# A nanobody at the loop and helix of a DUF3349 protein

An aspartate sits between two arginines and the start of a helix rich in aromatic side chains. It marks the site studied here on the target, a DUF3349 domain-containing protein from Myxococcaceae.

Target sequence: MNSPSYLVNTVALINRAFPGGLSEADYLPLLVVLYPHMSNRNLAEVVSHVTRRDYAFVLNDVYAVGGGAELDPSAVAIVRAQLVAVGLDEWSKAD

Starting nanobody: QVQLVESGGGLVQAGGSLRLSCAASGFTLSNYINAWYRQAPGKQRELVAAIFVDDRTDYADFVKGRFTISRGNAKNTVYLQMNSLSVEDTAVYYCATGDPDNKLGEWDYWGQGTQVTVSS

This is the structural model for those sequences.
């Protein structure tokens, strides 16, 4: 089972990057950016918590991202930059 | 009219097996995410297993390889094969289905539930 502190820290990172909430346009790009850093289930759990989407629905989208779903590279780059600005690199190294 | 109807519950001895069925009418199950949830008295409803549109599956950690979710498209039915049952599996089991494109990420339909009781 997932560590509560790891999941709490990841939720905190996302909330720092998106203080007004995660927009619909940023949802799939966020999954793409975080995908290489987390297991599918952990990513789905965290993003389910942040967005209030049911875990199974998020996990379905995580599977699609892992299967090479086509997203606009500039949309992904914008979200990556927002996460880097609030500590993505430090967060990824701590784990 | 859209319905999900669970069946196959009942009383079983610990170590035994049951197969739950969730028959759908009014829509085609294979286009949707399908899941089994359970709720024991005084506890929150919890995910047991899910099957996705691409046929991948996910299981709660407490399942520990004992349960298998599957879909019979010809019968428009989702199944939960439950083996090696223990008293902790006693609960009402519900099936749920949802459109993967639902932007709210919410289940669209729920069944009425079927009781599973495991005796020691």

All structures are computed, and each verdict on binding reflects a model's assessment of the interface rather than a measurement. Residues are numbered sequentially along each chain, not by an antibody scheme.

At the start, the nanobody's CDR3 lies along target loop residues R53 and D54. CDR1 and CDR2 cover the helix from Y55 to Y63, while binder D58 and D61 pair with target R41. Each mutant is made from the best design so far, the incumbent, and compared with it.

## The charged loop and the helix face

What happens with K to R at position 103 and E to K at position 106, both in CDR3? Predicted binding is stronger, and this mutant becomes the incumbent. Position 103 keeps its backbone hydrogen bond to target R53. Whereas E106 only grazes target F57, K106 forms a salt bridge with target D54 and a hydrogen bond to the backbone of target R52.

The gain comes despite lost hydrogen bonds from binder Y37 to target D54 and from binder R56 to target Y63. Replacing a negative charge with a positive one near an aspartate is the likely reason, though neither change is tested alone.

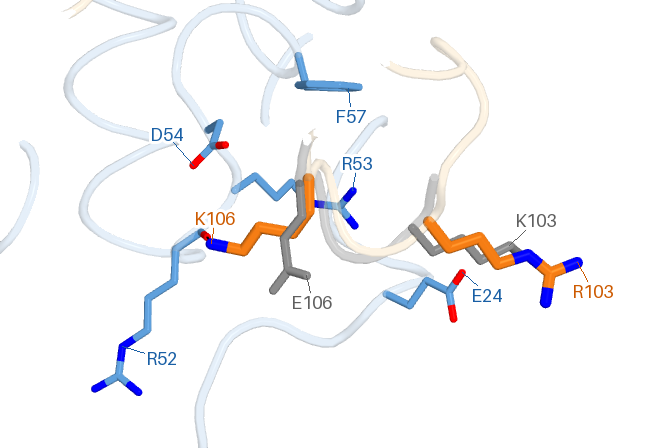
K to R at position 103 and E to K at position 106, with old side chains gray, new ones orange, and target E24, R52, R53, D54 and F57 blue. The close-ups each come from a single predicted structure, whose polar contacts are dashed; some don't hold up in repeat predictions, and the text doesn't count them.

How does the design fare with I to L at position 33 in CDR1 and F to Y at position 52 in CDR2? It ranks worse, so the incumbent stays. L33 still rests against target F57 and N60, and Y52 against target A56, L59, N60 and Y63. The backbone of binder V53 even gains a hydrogen bond to N60. These contacts do not explain the loss, although the helix face may be sensitive to different branching or an added hydroxyl.

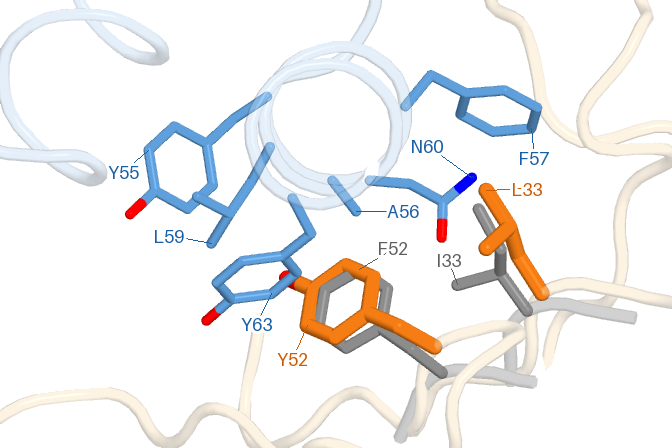
I to L at position 33 and F to Y at position 52, with target A56, F57, L59, N60 and Y63.

What does V to P at position 53 in CDR2 do? Computed binding goes up, and the proline is carried forward. V53 has no consistent contact with the target, while P53 brushes target N60, and binder I33 gains packing against target A56. Proline restricts the backbone, so it may help by shaping CDR2 and settling nearby residues onto the helix.

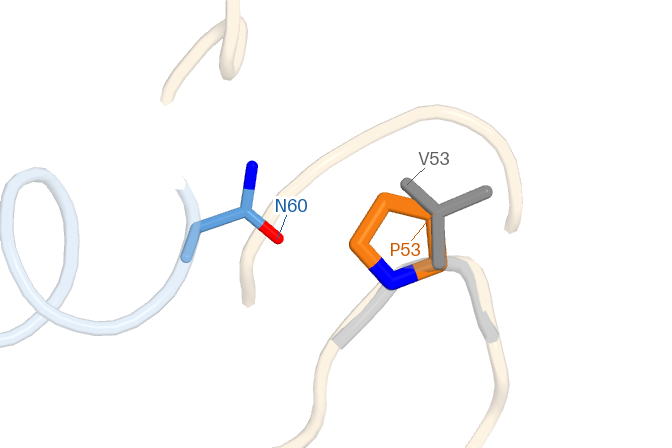
V to P at position 53, beside target N60.

What follows from P to V at position 53 together with L to E at position 104 in CDR3? Predicted binding is weaker, and neither change is kept. Before and after, position 53 only skims target N60 and position 104 only skims target R53. Undoing the helpful proline could account for the loss, leaving the effect of the glutamate unknown.

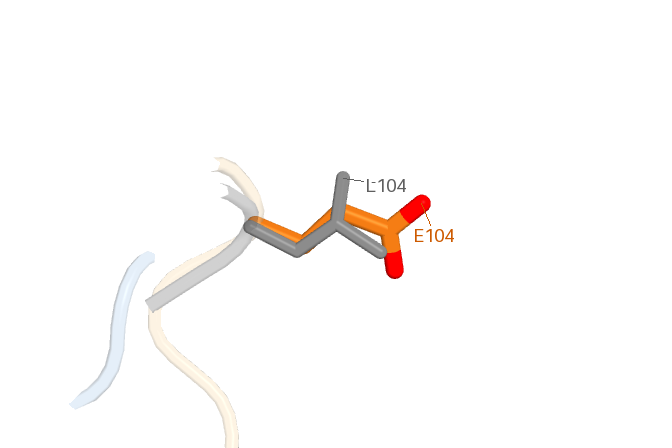
L to E at position 104, with no target residue close enough to draw.

## CDR3 along the loop

How does L to S at position 104 fare alone? It ranks about the same, and the incumbent keeps L104. Leucine and serine both make only glancing contact with target R53, which suggests that a hydrophobic side chain contributes little here.

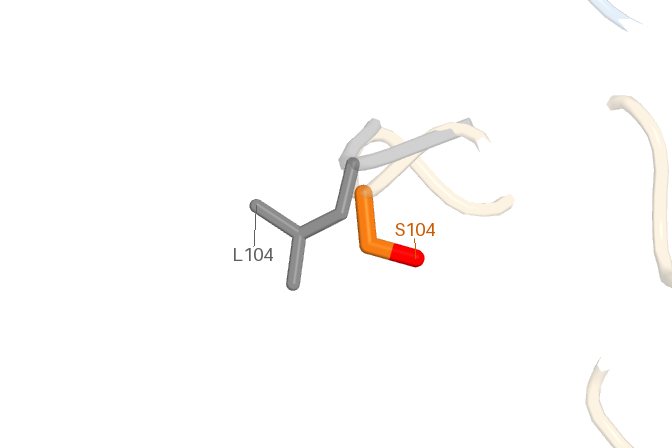
L to S at position 104, with no target residue near enough to show.

What if L to S at position 104 comes with W to F at position 107? Computed binding is essentially unchanged, so the incumbent stands. S104 now has no steady partner. Like the tryptophan, F107 lies against target D54, A56 and F57. Its ring cannot donate a hydrogen bond, but its backbone makes one to D54, so the smaller aromatic residue appears to be an adequate substitute.

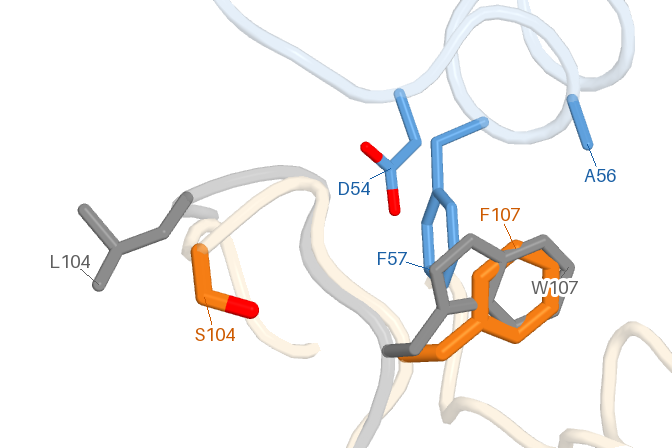
W to F at position 107 and L to S at position 104, with target D54, A56 and F57.

What comes of R to N at position 103 and K to W at position 106? The mutant ranks worse and is dropped. In the incumbent, R103 forms a salt bridge with target E24 as well as its backbone bond to target R53, while N103 hardly reaches either. W106 gives up the lysine's bonds to target R52 and D54 for a light touch on F57. Losing these charge pairs probably explains the result, but the cost cannot be divided between the changes.

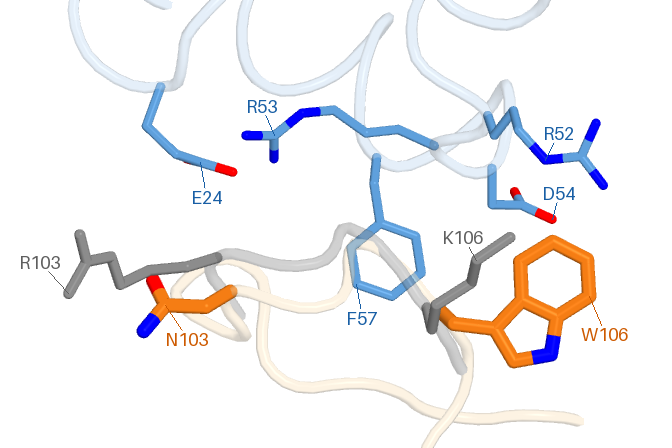
R to N at position 103 and K to W at position 106, with target E24, R52, R53, D54 and F57.

## CDR2 along the helix

What is the effect of R to I at position 56 in CDR2? Computed binding goes down, and the binder keeps R56. Both side chains lean on target Y63, so the contacts offer no clear cause. Arginine's flat, charged end may suit an aromatic ring better than a short, branched side chain does.

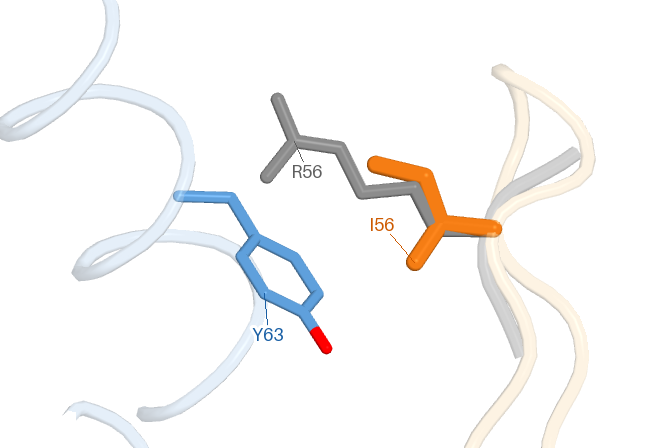
R to I at position 56, beside target Y63.

How do P to T at position 53 and Y to W at position 59 compare with the incumbent? Predicted binding is weaker, and both are discarded. T53 replaces the proline's faint contact with hydrogen bonds to target N60, and W59 retains the backbone bond to target R41. Binder R56 also regains its bond to the backbone of target Y63. Added hydrogen bonds evidently do not guarantee a better ranking, and the loss of proline's rigidity or the bulk of tryptophan may outweigh them.

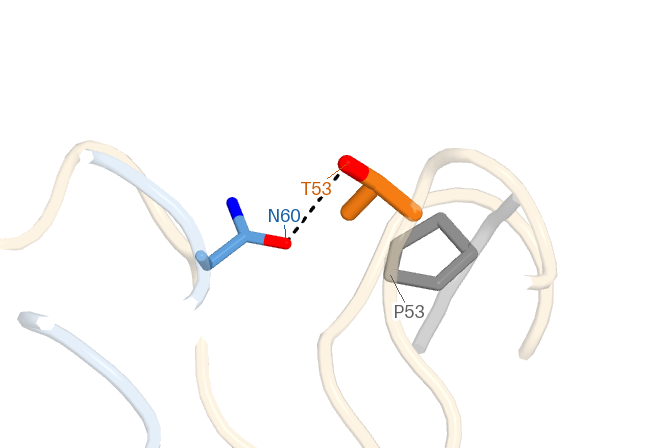
P to T at position 53, beside target N60.

## The loop-helix junction and its flanks

What happens with G to F at position 98 and K to L at position 106, both in CDR3? The mutant ranks far worse and is set aside. In the incumbent, G98 just reaches target F57 and K106 bonds to target R52 and D54. The mutant cannot be placed reliably on the target, so its contacts are unknown. A ring may not fit where glycine sits, and leucine cannot form the salt bridge.

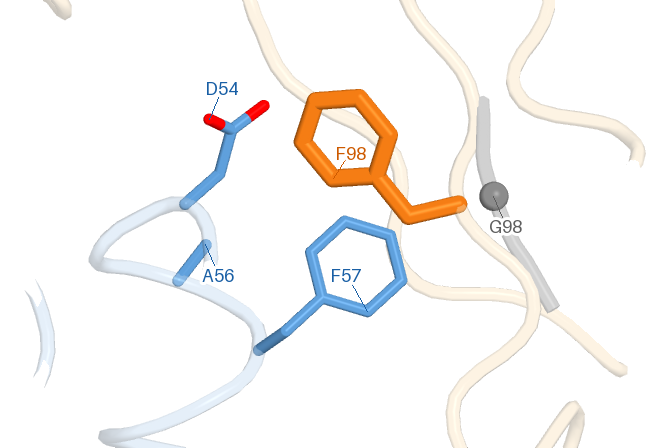
G to F at position 98, laid onto the incumbent's pose, with target D54, A56 and F57.

What about F to L at position 52 with G to R at position 105? Predicted binding holds about level, and the incumbent remains. L52 keeps the packing against target N60 and Y63 but loses A56 and L59. R105 preserves glycine's backbone bond to target D54, lies against target R53 and F57, and forms a salt bridge with the target's D61.

Elsewhere, binder D58, K106 and W107 gain contacts, while R103 loses its backbone bond to target R53. Gains and losses may cancel, or both changes may matter little.

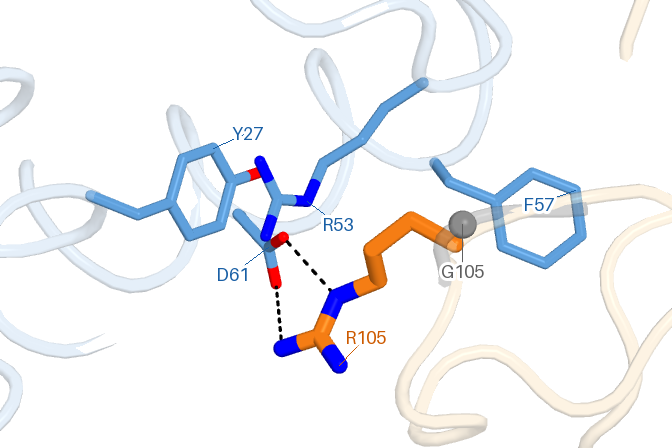
G to R at position 105, with target Y27, R53, F57 and D61.

Where do W to F at position 107 and D to Q at position 108 leave the design? It ranks better and becomes the incumbent. F107 keeps the packing against target D54, A56 and F57 and bonds to D54 through its backbone, while binder K106 now also presses against D54. Neither D108 nor Q108 has a lasting target contact.

Since F107 makes little difference alongside S104, removing the negative charge at position 108 may be what helps. That change is never tested alone, however, so the credit belongs to the pair.

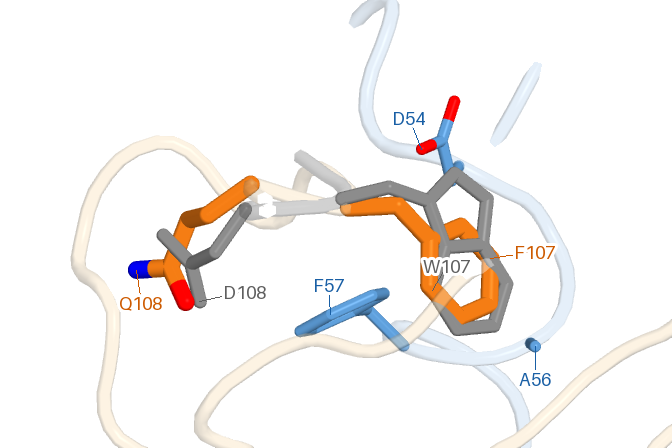
W to F at position 107 and D to Q at position 108, with target D54, A56 and F57.

What results from I to W at position 33 in CDR1 and A to I at position 50 in CDR2? Computed binding goes down sharply, and neither change is kept. In the incumbent, I33 nestles against target A56, F57 and N60, and A50 grazes A56. The mutant has no trustworthy modelled arrangement on the target. Both changes add bulk over the same patch of helix, so crowding is a plausible cause.

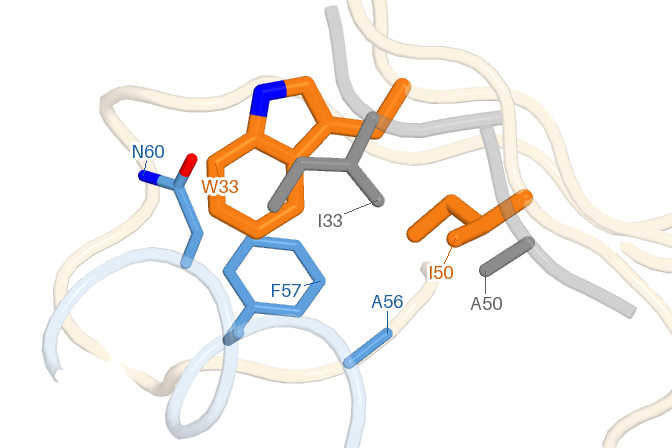
I to W at position 33 and A to I at position 50, with target A56, F57 and N60.

How does the design respond to L to D at position 104 and K to E at position 106? Predicted binding is weaker, so the incumbent holds. D104 loses the leucine's slight contact with target R53. E106 lacks the lysine's bonds to target R52 and D54 and merely brushes F57. The nanobody shifts, and F107 loses its backbone bond to D54. Repulsion from that aspartate is a reasonable inference, though the changes are not separated.

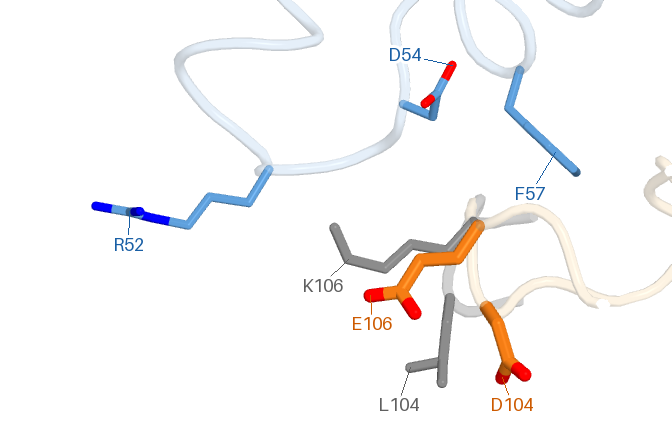
L to D at position 104 and K to E at position 106, with target R52, D54 and F57.

What does D to L at position 58 in CDR2 bring? The mutant ranks worse, and D58 stays. The aspartate forms a salt bridge with target R41 and a hydrogen bond to target Y55. Leucine keeps the packing against Y55 and L59 and adds target A56, but makes neither polar link. Binder L47 also loses contact with Y55, and binder Y59 loses its backbone bond to R41. Extra hydrophobic contact seems a poor trade for this carboxylate.

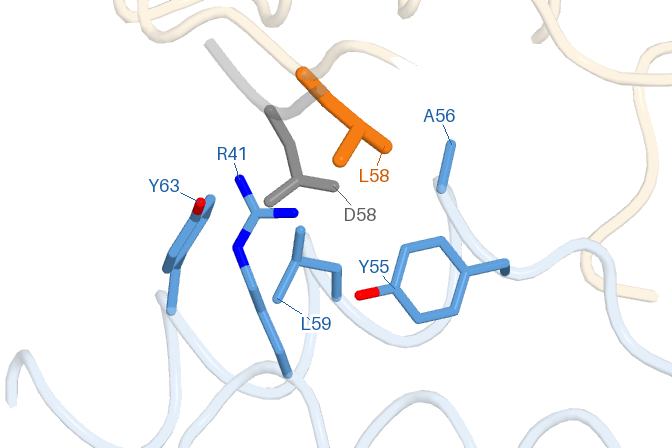
D to L at position 58, with target R41, Y55, A56, L59 and Y63.

What happens with D to R at position 101 in CDR3? Computed binding stays about the same, and the change is not adopted. Neither residue holds a contact with the target, which probably explains why even a charge reversal is tolerated.

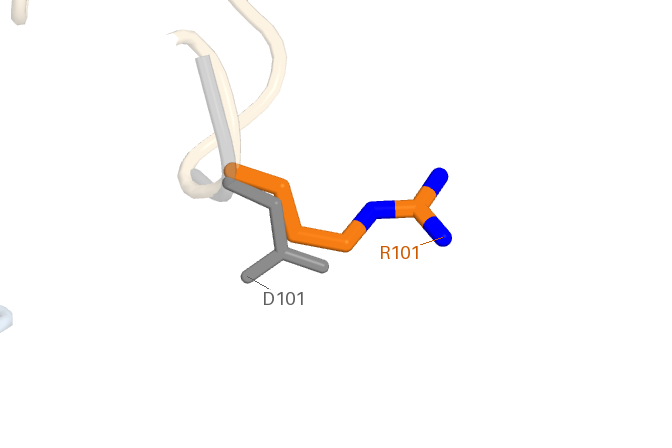
D to R at position 101, with no target residue close enough to appear.

## The whole interface

The best design carries V to P at position 53, K to R at position 103, E to K at position 106, W to F at position 107 and D to Q at position 108. It ranks far better than the start, and its interface is predicted with confidence.

Final nanobody: QVQLVESGGGLVQAGGSLRLSCAASGFTLSNYINAWYRQAPGKQRELVAAIFPDDRTDYADFVKGRFTISRGNAKNTVYLQMNSLSVEDTAVYYCATGDPDNRLGKFQYWGQGTQVTVSS

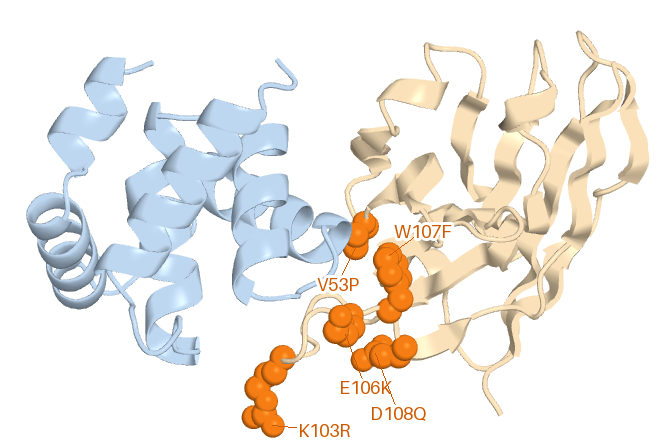
The final complex, with the target pale blue, the binder pale orange and side chains that differ from the start as orange spheres.

At the target's loop, the predictions favor a binder that surrounds D54 with a lysine at position 106 and backbone hydrogen bonds from positions 105 and 107. Every mutant that removes this lysine ranks worse, although each carries another change. Either F or W at position 107 covers target A56 and F57, and the best design pairs F with a neutral Q108. It also retains R103, though without a steady contact.

Along the helix, the predictions favor the binder's hydrophobic I33 and F52, a proline at position 53, and an arginine at position 56 against target Y63. Binder D58 and D61 supply negative charge to target R41, supported by the backbone of Y59, while framework L47 rests on target Y55.

The predictions argue against replacing the charged side chains at binder positions 56, 58 and 106 with hydrophobic ones, or putting an acid at 106. Added bulk at positions 33, 50 and 98 also looks risky, since it accompanies the largest predicted losses, though only in paired changes. Serine at position 104 and arginine at position 101 are tolerated but bring no predicted gain.